# Redesigning a minibinder against Streptomyces integration host factor

The target is the actinobacterial-type integration host factor from Streptomyces; the sequence shown may be one domain of it.

Target sequence: MPLQELTTSDRARALERGIALRRERARILNDVRSGHTSIGEVLSRSDYTVGRIRVKNLLKALPGIGEVRSRDLLKELGIAEQRRVQGLGVRQRRRILEMFPHGESAR

Starting binder, a 77-residue minibinder: EPKITITATLDGDTLTLRLETAGEDPETVTLPVRSERIKRFLREKKGKISTKFLEIIASDADPTNATAIASLALASQ

Modelled complex:
Amino acid sequence: MPLQELTTSDRARALERGIALRRERARILNDVRSGHTSIGEVLSRSDYTVGRIRVKNLLKALPGIGEVRSRDLLKELGIAEQRRVQGLGVRQRRRILEMFPHGESAR
Amino acid sequence: EPKITITATLDGDTLTLRLETAGEDPETVTLPVRSERIKRFLREKKGKISTKFLEIIASDADPTNATAIASLALASQ
């Protein structure tokens, strides 16, 4: 039976990093909800944190967009429900930006 | 500061950890737990645990717990 060779501090650091990344993503989504950051500003970033945001959750951060509306928007945009920002194509990004040019709620 | 909630559910020797953050879907991992000390702590906590408590569990030398905590850390990314 192989032994785990990670130190106890290595395991704790990995957990802390994962939790910090989730907290950072949640902060970004809260900024969109409050209007401090536009969806366009988020989509312009190419860092790992933004890349891991699910598009559904990004849309839901916009005022007035709940679970049902976000799923309808994804269907309209041709975006799979589990898609993350890092997996968006150029055309899909453009369509989202055209739909929400300043982070406004869906029409 | 966004809240992170970690819930631990123990069913026999099977531990389910659920990580919740605002605005994202919850993440769930399932792992075996054989340590009676850890099982006792989880039963006393009534399911909800702090990130510091989870880090204490991650610091335990038990290979099954260490692997599961690493899996949760990866799933959190």

The structures and binding effects described here were all computed, not measured in the laboratory.

## The acidic loop, the N-terminal loop and helix 3

The first variant, E24K+T67Q, changed a loop residue and a helix 3 residue of the binder. Predicted binding was greatly reduced, so the starting design remained the incumbent. E24 had formed salt bridges with the target's R22 and R25, while T67 had hydrogen-bonded to the target's Q4. The variant's pose was too uncertain for its new contacts to be read. Lysine would bring positive charge towards two arginines, a likely source of repulsion, but the pair does not show how much T67Q contributed.

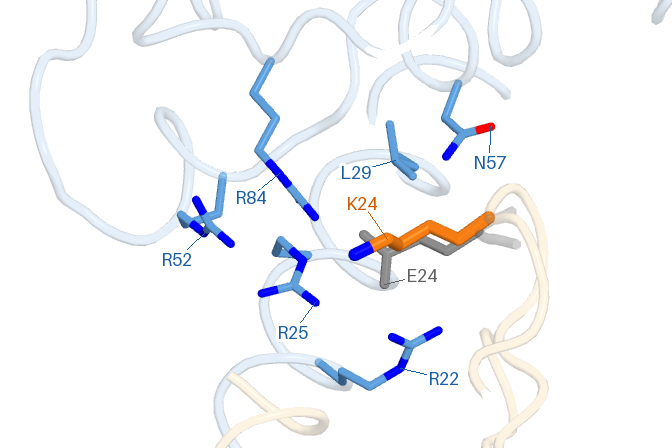
Close-up of E24K laid onto the earlier design's pose, with the old side chain gray, the new one orange and the target's R22, R25, L29, R52, N57 and R84 blue. Here and below, any dashes link polar atoms that lie close in one sampled model; only those that persist from model to model count as bonds in the text.

The next variant, K3L+A61P, altered the N-terminal loop and the loop before helix 3. The modelled interface improved, and this became the new incumbent. K3 had made no steady contact with the target; L3 lay against the target's R23, A26 and R27. P61 only grazed the target's T8, much as A61 had only grazed R11. Leucine probably helped by offering a nonpolar surface to A26 and the carbon-rich parts of the arginine side chains, even though nearby E1 lost its salt bridge with R27. The two mutations were not tested apart.

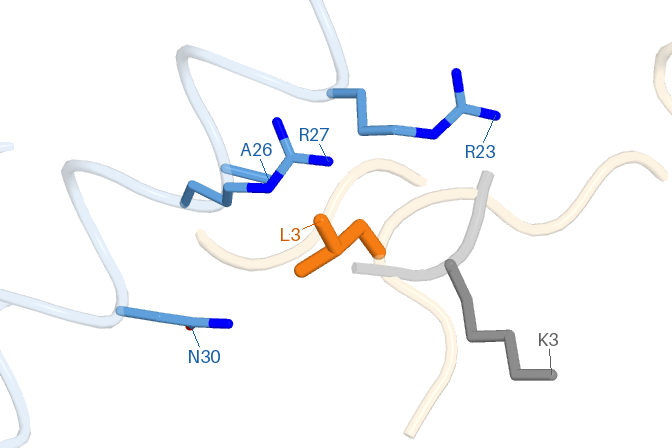
Close-up of K3L with the target's R23, A26, R27 and N30.

L3P+A66N then revisited the N-terminal loop and added a polar side chain on helix 3. Predicted binding was essentially unchanged, and the incumbent stayed. P3 kept its contact with the target's R23 but lost those with A26 and R27. N66 touched the target's L6 and R11 only lightly, little more than A66 had touched R11. Elsewhere, the binder's E24 lost its salt bridge with R22 while L72 gained a backbone hydrogen bond to the same arginine. Such exchanges may have offset one another.

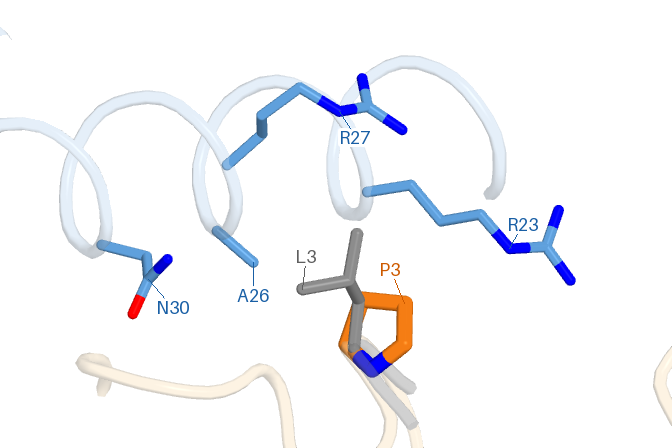
Close-up of L3P with the target's R23, A26, R27 and N30.

A75I enlarged a side chain near the end of helix 3. Computed binding neither rose nor fell appreciably, so the incumbent was kept. The backbone hydrogen bond from position 75 to the target's R22 survived, and I75 also rested on L15. Against that, the binder's S76 lost its contact with G18 and its own backbone hydrogen bond to R22. The added nonpolar contact was probably balanced by those losses.

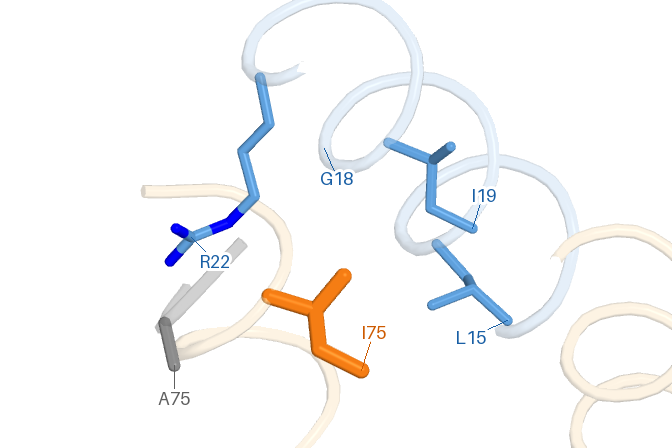
Close-up of A75I with the target's L15, G18, I19 and R22.

## Strand 3 and the acidic loop

E27D shortened an acidic side chain on strand 3. The modelled interface was about as good as before, and the incumbent stood. E27 had paired with the target's R22 through a salt bridge, and D27 did the same. Keeping the negative charge was apparently enough here, since the shorter side chain still reached the arginine.

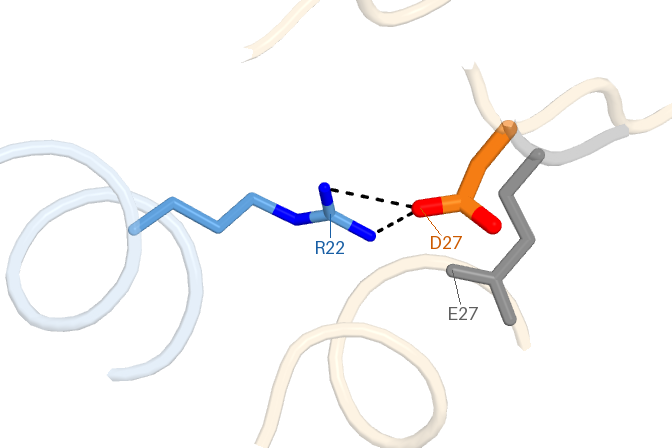
Close-up of E27D with the target's R22.

E24I+A66I placed isoleucine in the acidic loop and on helix 3. Predicted binding was reduced, and the variant was not carried forward. The binder's E24 had held the target's R22 and R25 by salt bridges; I24 instead lay against R25, A26 and L29. I66 made a fuller contact with R11 than A66 had. Losing the negative charge beside two arginines probably outweighed the extra nonpolar contact, although the separate effects remain unknown.

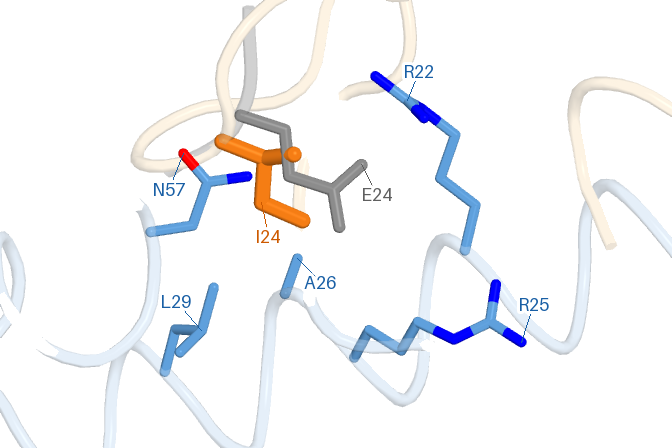
Close-up of E24I with the target's R22, R25, A26, L29 and N57.

With G23D+E24D, the same loop received two aspartates. The modelled interface deteriorated, leaving the incumbent in place. This happened despite a new salt bridge from D23 to the target's R33 and a backbone hydrogen bond from D23 to N57. D24 kept its salt bridge with R25 but only rested against R22, where E24 had paired with both. The shorter acid may suit this position less well, but the gains at D23 leave the result only partly explained.

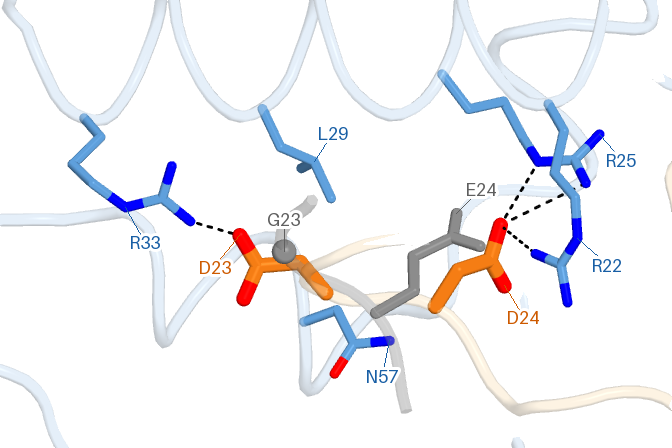
Close-up of G23D and E24D with the target's R22, R25, L29, R33 and N57.

## Helix 3 and the loop before it

A73I+S76Y put two larger side chains on helix 3. Computed binding held level, and the incumbent was retained. A73 had rested on the target's A14, whereas I73 moved to the target's L3. S76 had touched G18 and made a backbone hydrogen bond to R22; Y76 had no steady contact. The new contact at position 73 may have compensated for what position 76 lost.

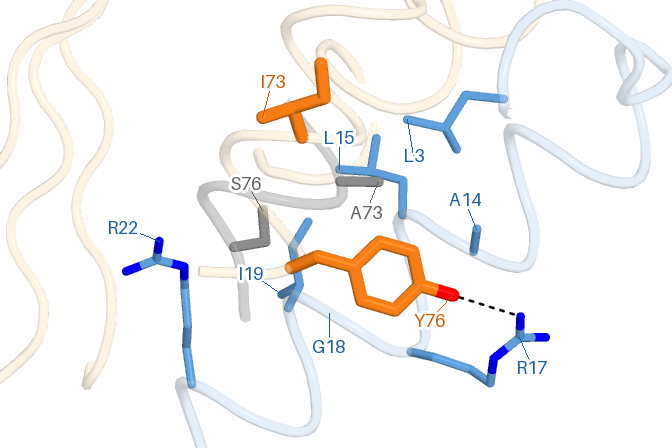
Close-up of A73I and S76Y with the target's L3, A14, L15, R17, G18, I19 and R22.

D62E lengthened an acid in the loop before helix 3. There was no appreciable change in predicted binding, and the incumbent remained. Neither D62 nor E62 made steady contact with the target, which fits the flat result. The binder's S76 switched its backbone hydrogen bond from R22 to R25, with no clear consequence.

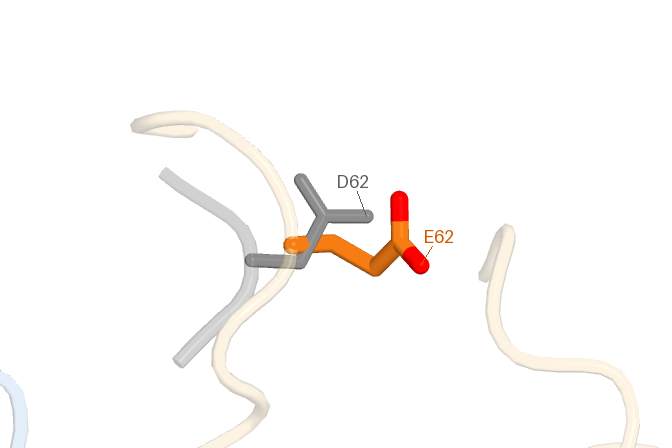
Close-up of D62E, where no target residue is close enough to be drawn.

D62E+A70M combined that mutation with a larger nonpolar side chain on helix 3. The modelled interface again came out level, so the incumbent did not change. E62 still lacked a steady contact. A70 had also lacked one, whereas M70 lay against the target's A14. That single added contact was evidently too little to shift the prediction.

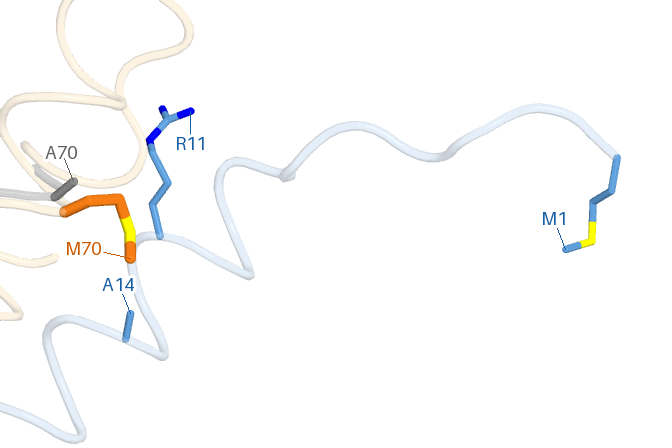
Close-up of A70M with the target's M1, R11 and A14.

## The acidic loop, strand 1 and the end of helix 3

D25S+A66R removed an acid from the loop and added a base to helix 3. Predicted binding fell sharply, and the incumbent was kept. D25 had formed a salt bridge with the target's K56, while A66 had only grazed R11. The variant's placement was too uncertain to show what replaced those contacts. Both mutations plausibly worked against the local charges: serine cannot pair with K56 as aspartate does, and R66 would sit near another arginine. Their shares cannot be separated.

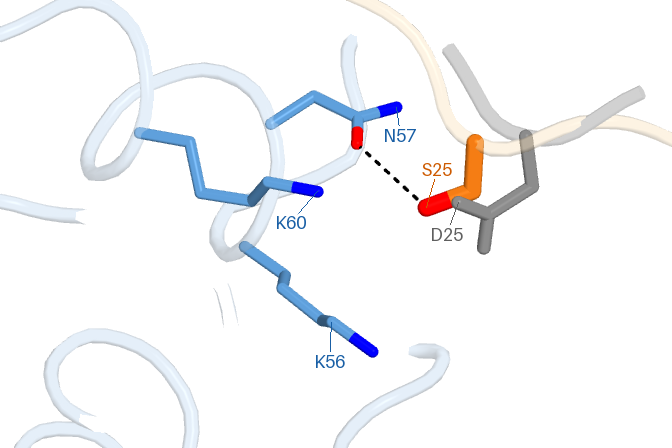
Close-up of D25S with the target's K56, N57 and K60.

I4Q+S76E introduced polar side chains on strand 1 and at the end of helix 3. Computed binding went down by a large margin, and the variant was set aside. I4 had lain against the target's I19, R22 and R23. Q4 kept contact with R23 and hydrogen-bonded to the backbone of I19, but lost R22. E76 gained a salt bridge with R25 in place of S76's contact with G18 and backbone hydrogen bond to R22. Replacing nonpolar I4 with a polar side chain is one likely cost; the role of S76E is unresolved.

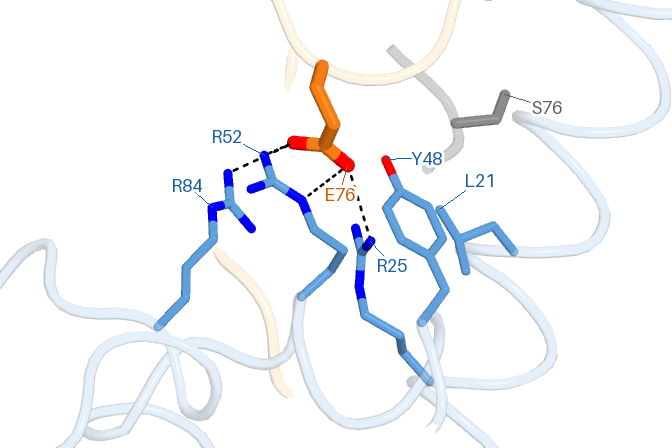
Close-up of S76E, with the old binder laid onto the new pose and the target's L21, R25, Y48, R52 and R84 drawn.

S76L changed only the end of helix 3. The modelled interface improved, making this variant the new incumbent. S76 had touched the target's G18 and made a backbone hydrogen bond to R22. L76 kept both interactions and also rested on L15 and the side chain of R22. Because the mutation was tested alone, the predicted gain belongs to it, probably through the larger nonpolar contact.

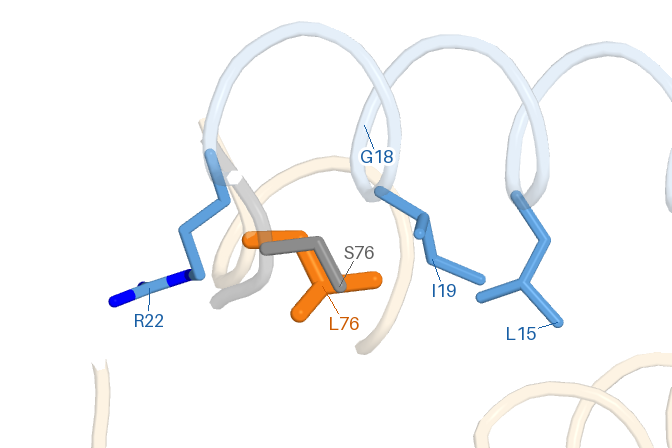
Close-up of S76L with the target's L15, G18, I19 and R22.

## Helix 2, strand 1 and their neighbors

T51Q+L76Y changed helix 2 and revisited the end of helix 3. Predicted binding was reduced, so the incumbent, with L76, stayed. Q51 preserved T51's contact with the target's I19 and its hydrogen bond to R23. Y76, however, gave up L15, G18 and R22 for a contact with the target's L3. The loss of L76's nonpolar contacts is the likelier cause, though the pair does not prove it.

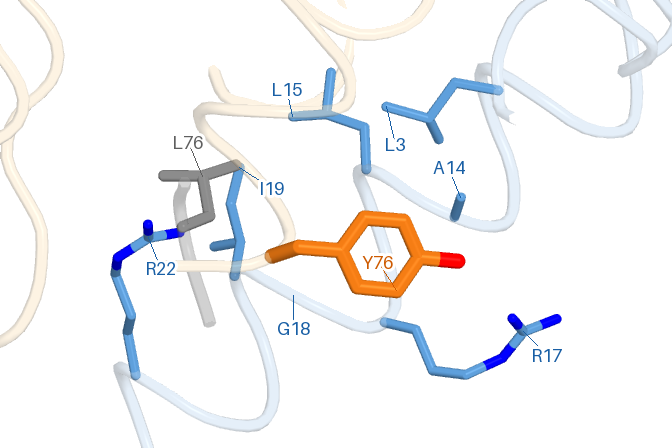
Close-up of L76Y with the target's L3, A14, L15, R17, G18, I19 and R22.

L54T put a smaller, more polar side chain on helix 2. Computed binding was much the same, and the incumbent was unchanged. Both L54 and T54 rested on the target's L15. The binder's I4 gained contact with I19, while T51 lost its hydrogen bond to R23 and L76 its contact with L15. The retained contact at position 54 may explain why the prediction barely moved.

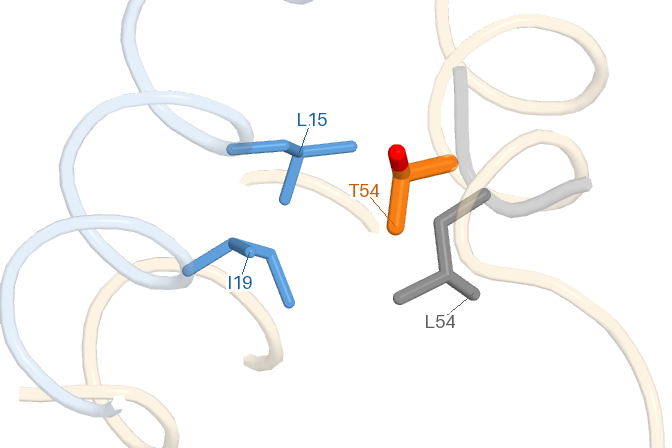
Close-up of L54T with the target's L15 and I19.

I4V+D25L trimmed a strand 1 side chain and replaced an acid in the loop. The modelled interface deteriorated, and the incumbent remained. V4 retained I4's contacts with the target's R22 and R23. D25 had formed salt bridges with K56 and K60, although it also sat near the like-charged E67; L25 merely brushed K60 and E67. Loss of the charge pairing is the more visible cost, but neither mutation was isolated.

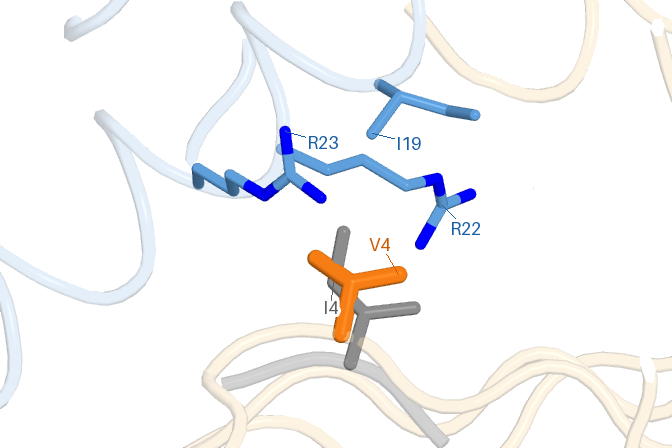
Close-up of I4V with the target's I19, R22 and R23.

E55A+S59E altered two helix 2 positions. Predicted binding was improved, and this variant became the incumbent. E55 had only skimmed the target's L15, and A55 did no more against E16. S59 had grazed T8, whereas E59 lay against A12. Removing E55's negative charge from the neighborhood of the target's E16 may have helped, as may the longer side chain at 59; the pair leaves their shares open. The binder's E24 also gained closer contact with R22 and R25.

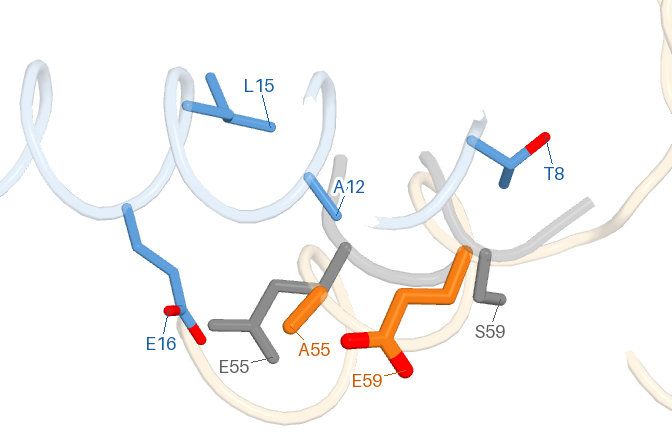
Close-up of E55A and S59E with the target's T8, A12, L15 and E16.

The overall best design was therefore this last variant, carrying K3L, A61P, S76L, E55A and S59E. Its computed binding was far better than that of the starting design, and its modelled interface was confident.

Final binder: EPLITITATLDGDTLTLRLETAGEDPETVTLPVRSERIKRFLREKKGKISTKFLAIIAEDPDPTNATAIASLALALQ

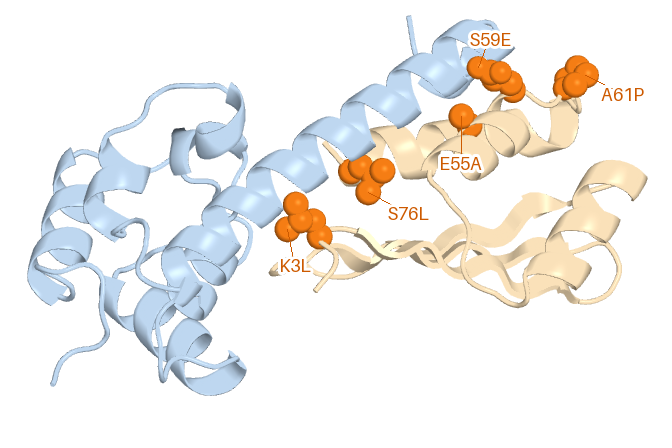
The whole final complex, with the target pale blue, the binder pale orange and the side chains that differ from the start shown as orange spheres.

## What this target wants from a binder

The predictions favor negative charge opposite the target's basic residues. In the final model, the binder's E24 and E27 pair with R22, E24 also pairs with R25, and D25 pairs with K56. At position 24, lysine, isoleucine and aspartate all accompanied weaker predicted binding, so glutamate is the safest choice, though every test included another mutation. Position 27 tolerated aspartate. At position 25, serine and leucine both appeared in weaker variants, again alongside other mutations, so retaining the acid is sensible but not proven essential.

Nonpolar side chains suit the surface around L15, G18, I19 and R22. Leucine at position 76 has the clearest support because it improved the prediction alone; tyrosine did not match it, and glutamate appeared in a much weaker pair. Isoleucine at position 4 is a reasonable choice, with the polar Q4 a risk, although neither Q4 nor V4 was isolated. Leucine at position 3 came with a gain, yet proline there, paired with A66N, left the prediction level. Position 54 accepted either leucine or threonine.

On helix 2, alanine at 55 and glutamate at 59 are favored as a pair, not as separately proven improvements. Position 66 offers no demonstrated gain from a larger side chain, and arginine facing R11 is best avoided, with the caution that it was tested only with D25S. Changes at positions 62, 70, 73 and 75 left the prediction level, so they look like poor places to seek large gains. The main things to avoid are added positive charge beside the arginines and the loss of well-placed acids or nonpolar contacts for the sake of one new interaction.